Interviewer: The target is glutathione S-transferase: MKLYYTPGVCSMAVHIALREAGLPVTLAKVDLLRHKLAEPENGTDDYYTINPRGYVPLLQLDDGSRHTEAASLLQYIADLVPERALLPAAGTRERLEATGWITLVSTELHKVFSPWLWHKETAQSTQDECKARLHRRFSELDQHLQTRHYLMGDTFTVADAYCFTIVGWARILKLPLNDYPALQQYLSRVAARPAVQEAMRAEGLVRD

The starting minibinder is: SNREEAEQLEELTEEMLLTTDDPEVRRRARYALRRAREGQRTGLVDVTAEYKEMEDEFMRVFAQT

Modelled complex:
Amino acid sequence: MKLYYTPGVCSMAVHIALREAGLPVTLAKVDLLRHKLAEPENGTDDYYTINPRGYVPLLQLDDGSRHTEAASLLQYIADLVPERALLPAAGTRERLEATGWITLVSTELHKVFSPWLWHKETAQSTQDECKARLHRRFSELDQHLQTRHYLMGDTFTVADAYCFTIVGWARILKLPLNDYPALQQYLSRVAARPAVQEAMRAEGLVRD
Amino acid sequence: SNREEAEQLEELTEEMLLTTDDPEVRRRARYALRRAREGQRTGLVDVTAEYKEMEDEFMRVFAQT
Repeated sequence: MKLYYTPGVCSMAVHIALREAGLPVTLAKVDLLRHKLAEPENGTDDYYTINPRGYVPLLQLDDGSRHTEAASLLQYIADLVPERALLPAAGTRERLEATGWITLVSTELHKVFSPWLWHKETAQSTQDECKARLHRRFSELDQHLQTRHYLMGDTFTVADAYCFTIVGWARILKLPLNDYPALQQYLSRVAARPAVQEAMRAEGLVRD
Repeated sequence: SNREEAEQLEELTEEMLLTTDDPEVRRRARYALRRAREGQRTGLVDVTAEYKEMEDEFMRVFAQT
């Protein structure tokens, strides 16, 4: 499989999931400011020839089909390796809870950051409300994680790959996390996982 | 403090250099990185403008997400 990615953006959640799954992955870096591949493919570096929307992540499967949406890709990857327990079994209450966390990260964290907080044209009142909502979610996560190592309890799931990636964006916007000590410990705990370190090193975010 | 802001600028700028080959962005990033390293060493460099410029470029990257 080939992952089209940019360092540290939402594609890193999918990259982490692939490393946690022990699945072989070819990385293709995308320059999102230029909409160009770092390494040309089929005689072009134009990323729009691969994804007309120009977004990452994009996961190309071995049959050549191309799929987007981090939340969907995380579930697909987890289900390729059920023995790794990266999601609970389909049709269980535990699966409902885990997909609930993936959905919460997508709608209450990721889509509160994006697009609003990345555009200078967003009204100041909207920016302020987005930041206030993020702090409320960070407080709720902090409380939840006081008694749990990961979102689902003692076991890592692909929901944690997503949560870790998106909450990590708080540093870029200088949103302070000092009021959320359990959340900070959680971020350190996820970052210390060998597969997460492997992903971050391959993206250049961690030095050897 | 100036040292803390300079450290934050260095981190942001190094990440920016990972994400784009745009020659104008890379030129500004290399300048910002030099200023950040001096600011960390001396504590005497106000990097507010450089940080704002790099933050704006990162916002353009993340606007694609």

Designer: All structures and shifts in binding here are predictions, not measurements.

Interviewer: Will the target be bound less tightly after D22Y/V61F?

Designer: Yes, far less tightly, by prediction. Binder Asp22 rests on target Arg34, and Val61, in helix 3, on target Leu32 and Leu33. The mutant has no reliable placement, so crowding by the new rings is only a guess. The starting design remains the parent.

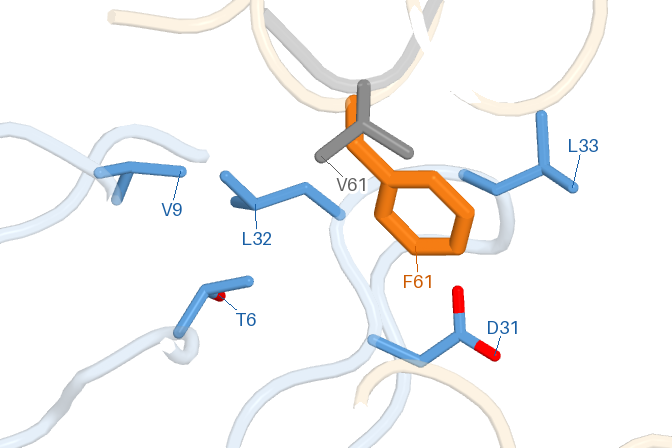
V61F near target Leu32 and Leu33, with the old side chain gray, the new one orange and target residues blue. These views use one predicted model apiece and draw its polar contacts as dashes; the text goes by what most predictions agree on, which may be fewer bonds.

Interviewer: Does E15L/E57M/F58K impair binding?

Designer: No, predicted binding is about the same, and the parent stays. Binder Glu15's salt bridge to target Arg171 goes, but Glu11 forms one, perhaps compensating. Binder Lys58 lies against target Trp118 and Ile172, while position 57 remains peripheral.

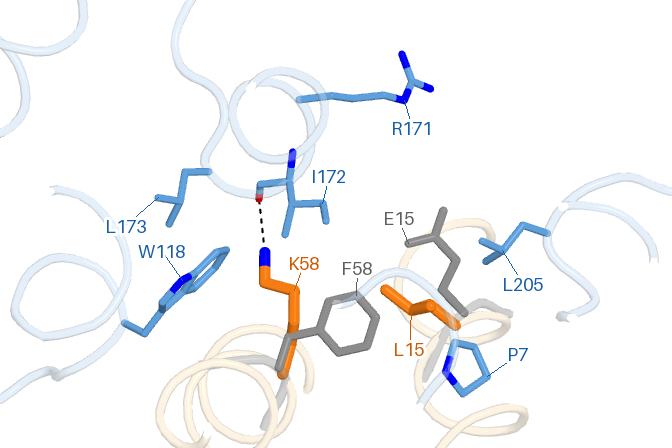
F58K and E15L with target Trp118, Arg171, Ile172 and Leu205.

Interviewer: Does V61Y/F62L make this a better binder?

Designer: No, a far worse one in the model, with no trustworthy pose. The parent's Phe62 sits among target Val9, Trp118, Trp169 and Ile172. Another ring replacing binder Val61 suggests limited room there, though neither mutant isolates that change.

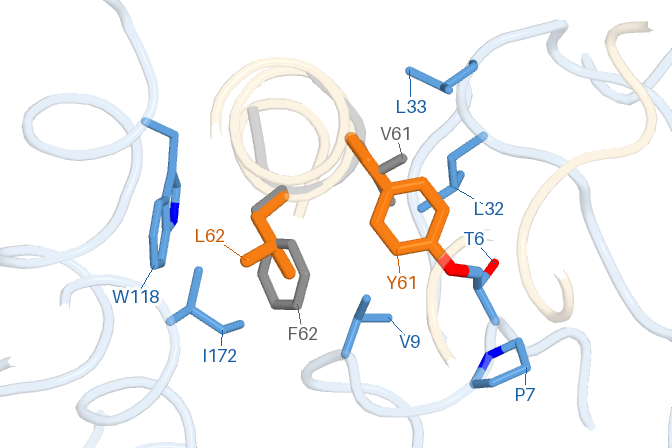
F62L and V61Y with target Val9, Leu32, Leu33 and Trp118.

Interviewer: Say what D21R/Y51F/A63L does to the interaction.

Designer: It is predicted to loosen it greatly. In the parent, Asp21's backbone hydrogen-bonds to target Asp31, Tyr51 meets target Lys174, and Ala63 meets target His119. The mutant's pose is too uncertain to assign blame.

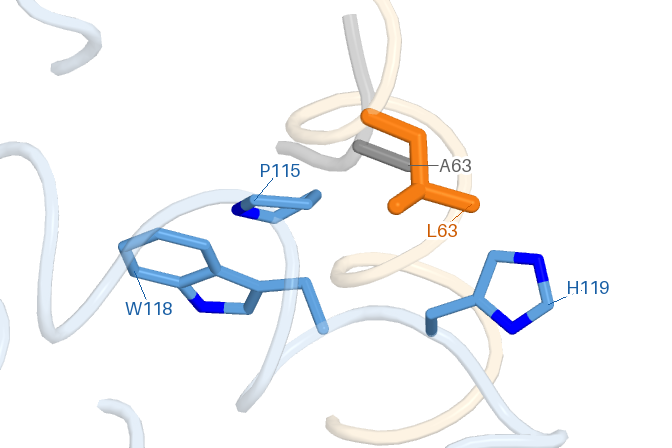
A63L beside target Pro115, Trp118 and His119.

Interviewer: Will the target be held less tightly after M16Q/D56N?

Designer: Yes, less tightly, the model says, without settling on a pose. Glutamine may suit target Leu33 less than the greasy binder Met16 does, and neutral asparagine cannot keep binder Asp56's salt bridge to target Lys120.

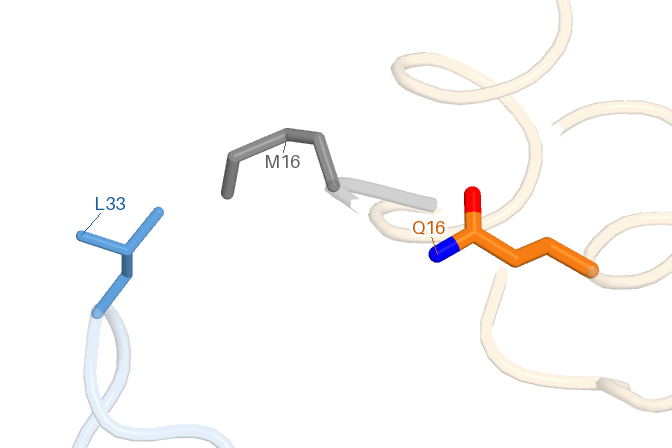
M16Q, laid onto the parent's pose, beside target Leu33.

Interviewer: Does F62M impair binding?

Designer: No, it improves predicted binding, and this mutant becomes the parent. Binder Met62 touches target Val9, Trp118, Trp169 and Ile172, just as phenylalanine does, so the contacts don't explain the gain.

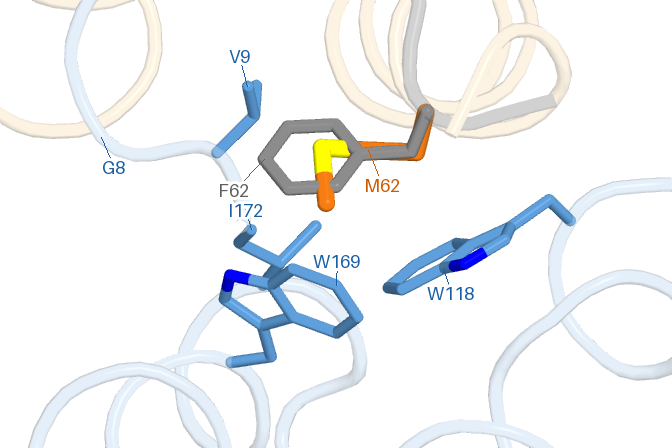
F62M among target Val9, Trp118, Trp169 and Ile172.

Interviewer: Is the binder better with M62R/A63R?

Designer: No, it is predicted to be worse. Binder Arg62 hydrogen-bonds to the target's Gly8 backbone but leaves its Trp169 and Ile172. A charge in that hydrophobic pocket probably costs more than binder Arg63's new salt bridge to target Glu121 repays.

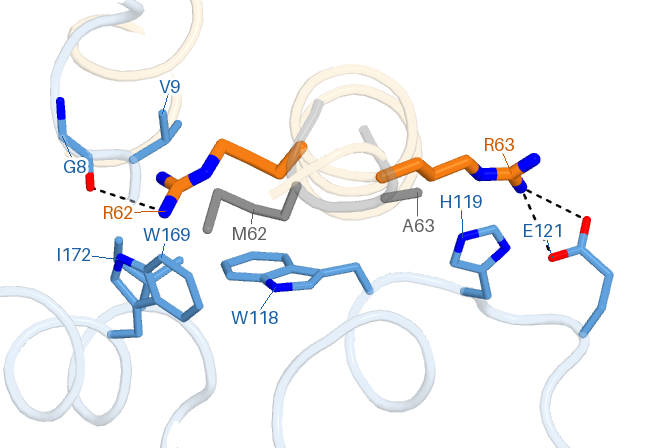
M62R and A63R with target Gly8, Trp118, His119 and Glu121.

Interviewer: What does E11Y/E57L/T65S do to the interaction?

Designer: It tightens the modelled interaction, and all three changes carry forward. In helix 1, binder Tyr11 leans on target Arg171, where glutamate had no lasting contact. Binder Leu57 only grazes target Leu33, and Ser65 keeps target Val9 but loses Cys10 and a hydrogen bond to Ser114. The tyrosine may be responsible, but it isn't tested alone.

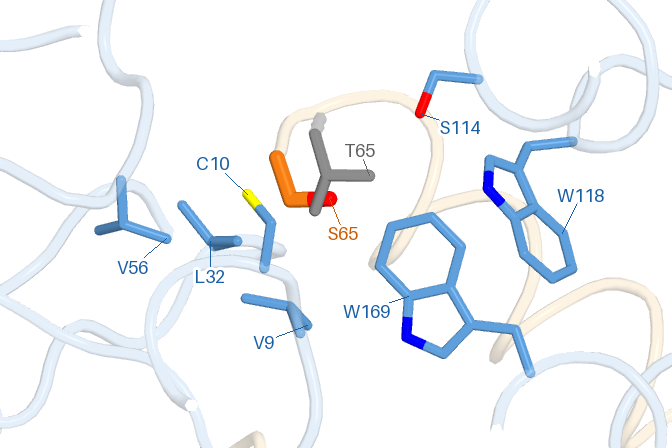
T65S near target Val9, Cys10 and Ser114.

Interviewer: Will the target be bound less tightly after M16L/T19Q?

Designer: No, more tightly, as computed, making this the parent. Binder Leu16 eases away from target Leu33, while Gln19 keeps threonine's contact with target Thr6 and adds Pro7, hydrogen-bonding to its backbone. The longer polar side chain plausibly supplies the reach.

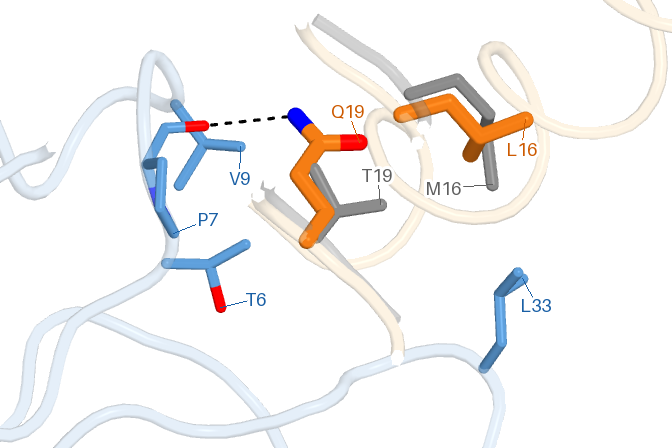
T19Q and M16L with target Thr6, Pro7 and Leu33.

Interviewer: Does E7Y/L18Y impair binding?

Designer: Yes, predicted binding is badly impaired. Binder position 7 hardly meets the target either way. Binder Leu18 nestles against target Pro7, Gly204 and Leu205, and tyrosine loses the last of these, perhaps because its ring fits that surface poorly.

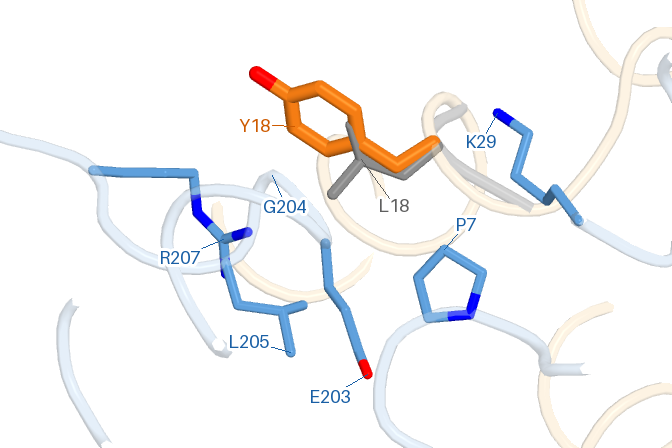
L18Y beside target Pro7, Gly204 and Leu205.

Interviewer: Does Y11S/Q19L/Q64Y make a better binder?

Designer: No, a worse one, by prediction. Binder Ser11 gives up target Arg171 and Ile172, and Leu19 loses the hydrogen bond to target Pro7. Binder Tyr64 trades glutamine's hydrogen bonds to target Leu32 and His35 for broader packing and a backbone bond to target Val56. The helix 1 losses may dominate.

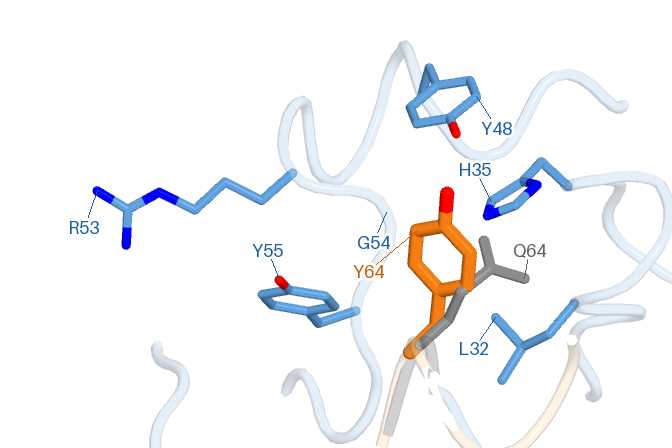
Q64Y among target Leu32, His35, Gly54 and Tyr55.

Interviewer: Say what E15D/L57R/Q64V does to the interaction.

Designer: Nothing notable; the predicted interaction holds, and the parent stays. Binder Asp15 swaps contact with target Leu205 for a salt bridge to target Arg207, and binder Arg57 remains marginal. Binder Val64 still touches target Leu32 and Tyr55, suggesting glutamine's hydrogen bonds are dispensable.

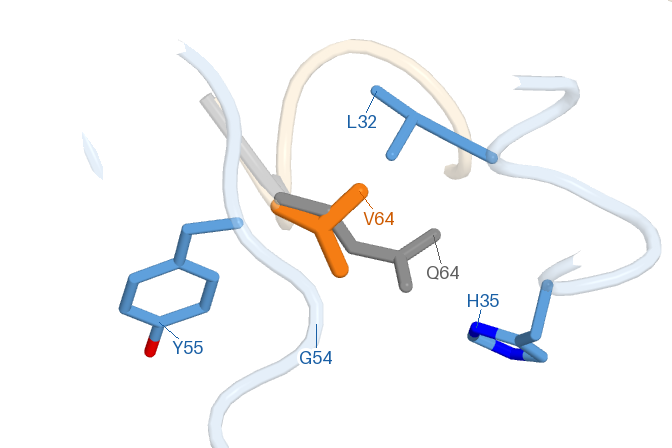
Q64V near target Leu32, His35 and Tyr55.

Interviewer: Will the target be held less tightly after A63T?

Designer: No, about equally tightly in the model. Threonine settles against target Trp118 and His119, which alanine only brushes in the parent, but the extra contact brings no clear benefit and the change isn't kept.

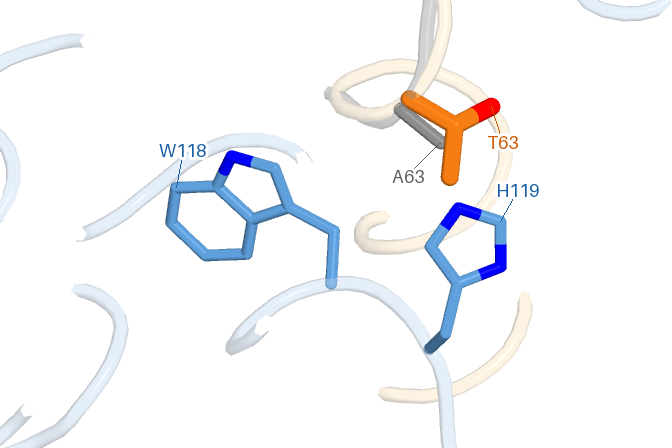
A63T beside target Trp118 and His119.

Interviewer: Does T20H/R60V/Q64W impair binding?

Designer: Yes, binding is expected to suffer. In the binder's loop, His20 lacks threonine's hydrogen bond to target Asp31. Binder Val60 keeps arginine's contact with target Leu33, and Trp64 spreads over target Leu32, His35, Gly54 and Tyr55. The lost loop bond could matter, as could binder Val61 slipping off target Leu33.

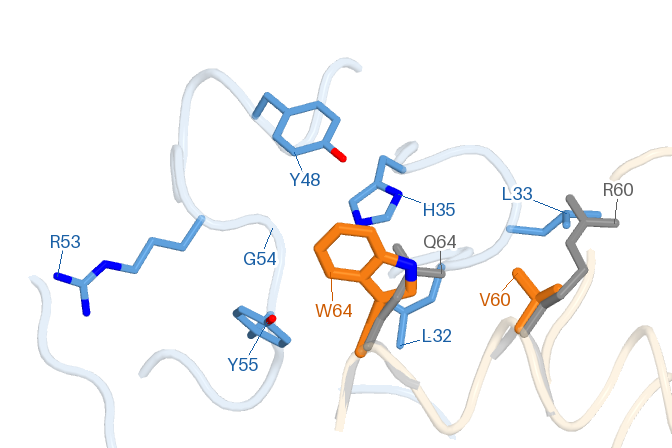
Q64W and R60V with target Leu32, Leu33, His35 and Tyr55.

Interviewer: Does L16Y/D56A make this a better binder?

Designer: No, a far worse one, as modelled. Binder Tyr16 makes fuller contact with target Leu33, but Ala56 abandons the salt bridge to target Lys120. Both mutants lacking Asp56 fall behind, hinting that its charge matters, though both also alter position 16.

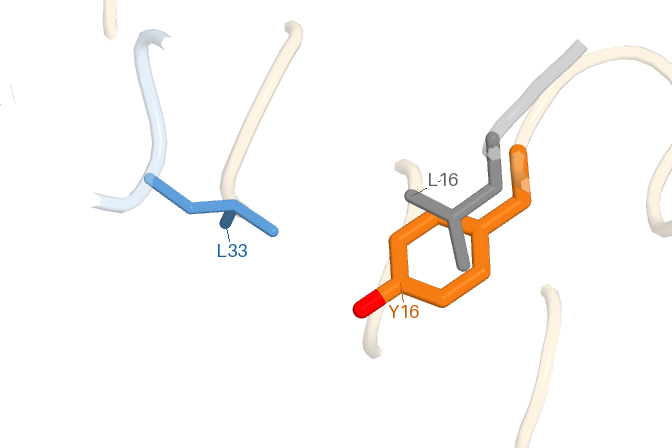
L16Y beside target Leu33.

Interviewer: What does F58V/M62F/Q64Y do to the interaction?

Designer: It tightens the predicted interaction, and the changes are kept. Binder Val58 retains target Ile172, while Phe62 adds target Gly8 and Val9 to methionine's contacts in the parent. Binder Tyr64 covers target Leu32, His35 and Tyr55 and pairs backbones with target Val56. Since methionine wins earlier at 62, and Tyr64 also appears in a losing mutant, the benefit seems to depend on the combination.

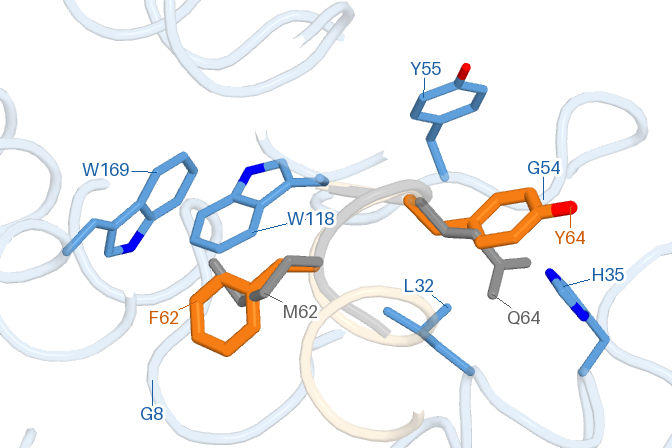
Q64Y and M62F with target Leu32, His35, Tyr55, Trp118 and Trp169.

Interviewer: Which design ranks highest overall?

Designer: The one carrying E11Y/M16L/T19Q/E57L/F58V/Q64Y/T65S, predicted to bind far better than the start, with a confidently modelled interface: SNREEAEQLEYLTEELLLQTDDPEVRRRARYALRRAREGQRTGLVDVTAEYKEMEDLVMRVFAYS

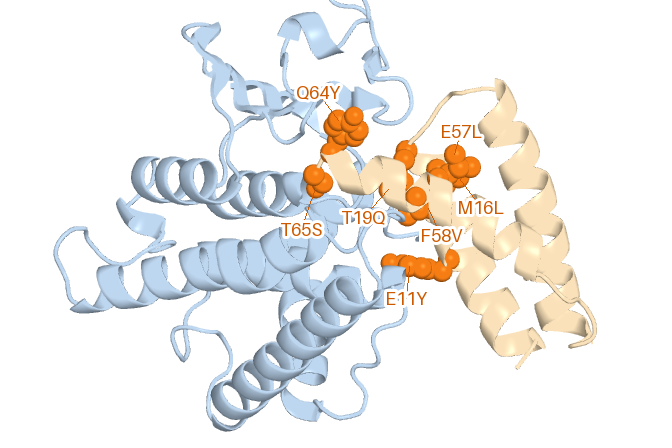
The whole final complex, with the target pale blue, the binder pale orange and side chains that differ from the start as orange spheres.

Interviewer: What does this target want from a binder?

Designer: In helix 3, the predictions favor phenylalanine or methionine at 62 for the target's pocket around Trp118 and Trp169, compact Val61 against target Leu32 and Leu33, and acidic Asp56 facing target Lys120. Binder position 64 accepts glutamine, valine or, in suitable company, tyrosine.

In helix 1 and the following loop, they favor aromatic Tyr11 on target Arg171, aliphatic Leu18 by target Leu205, and hydrogen bonds from Gln19 and Thr20 to target Pro7 and Asp31. They disfavor rings at binder positions 18 and 61, arginine at 62 and losing the charge at 56, although each of those warnings comes from changes made together with others.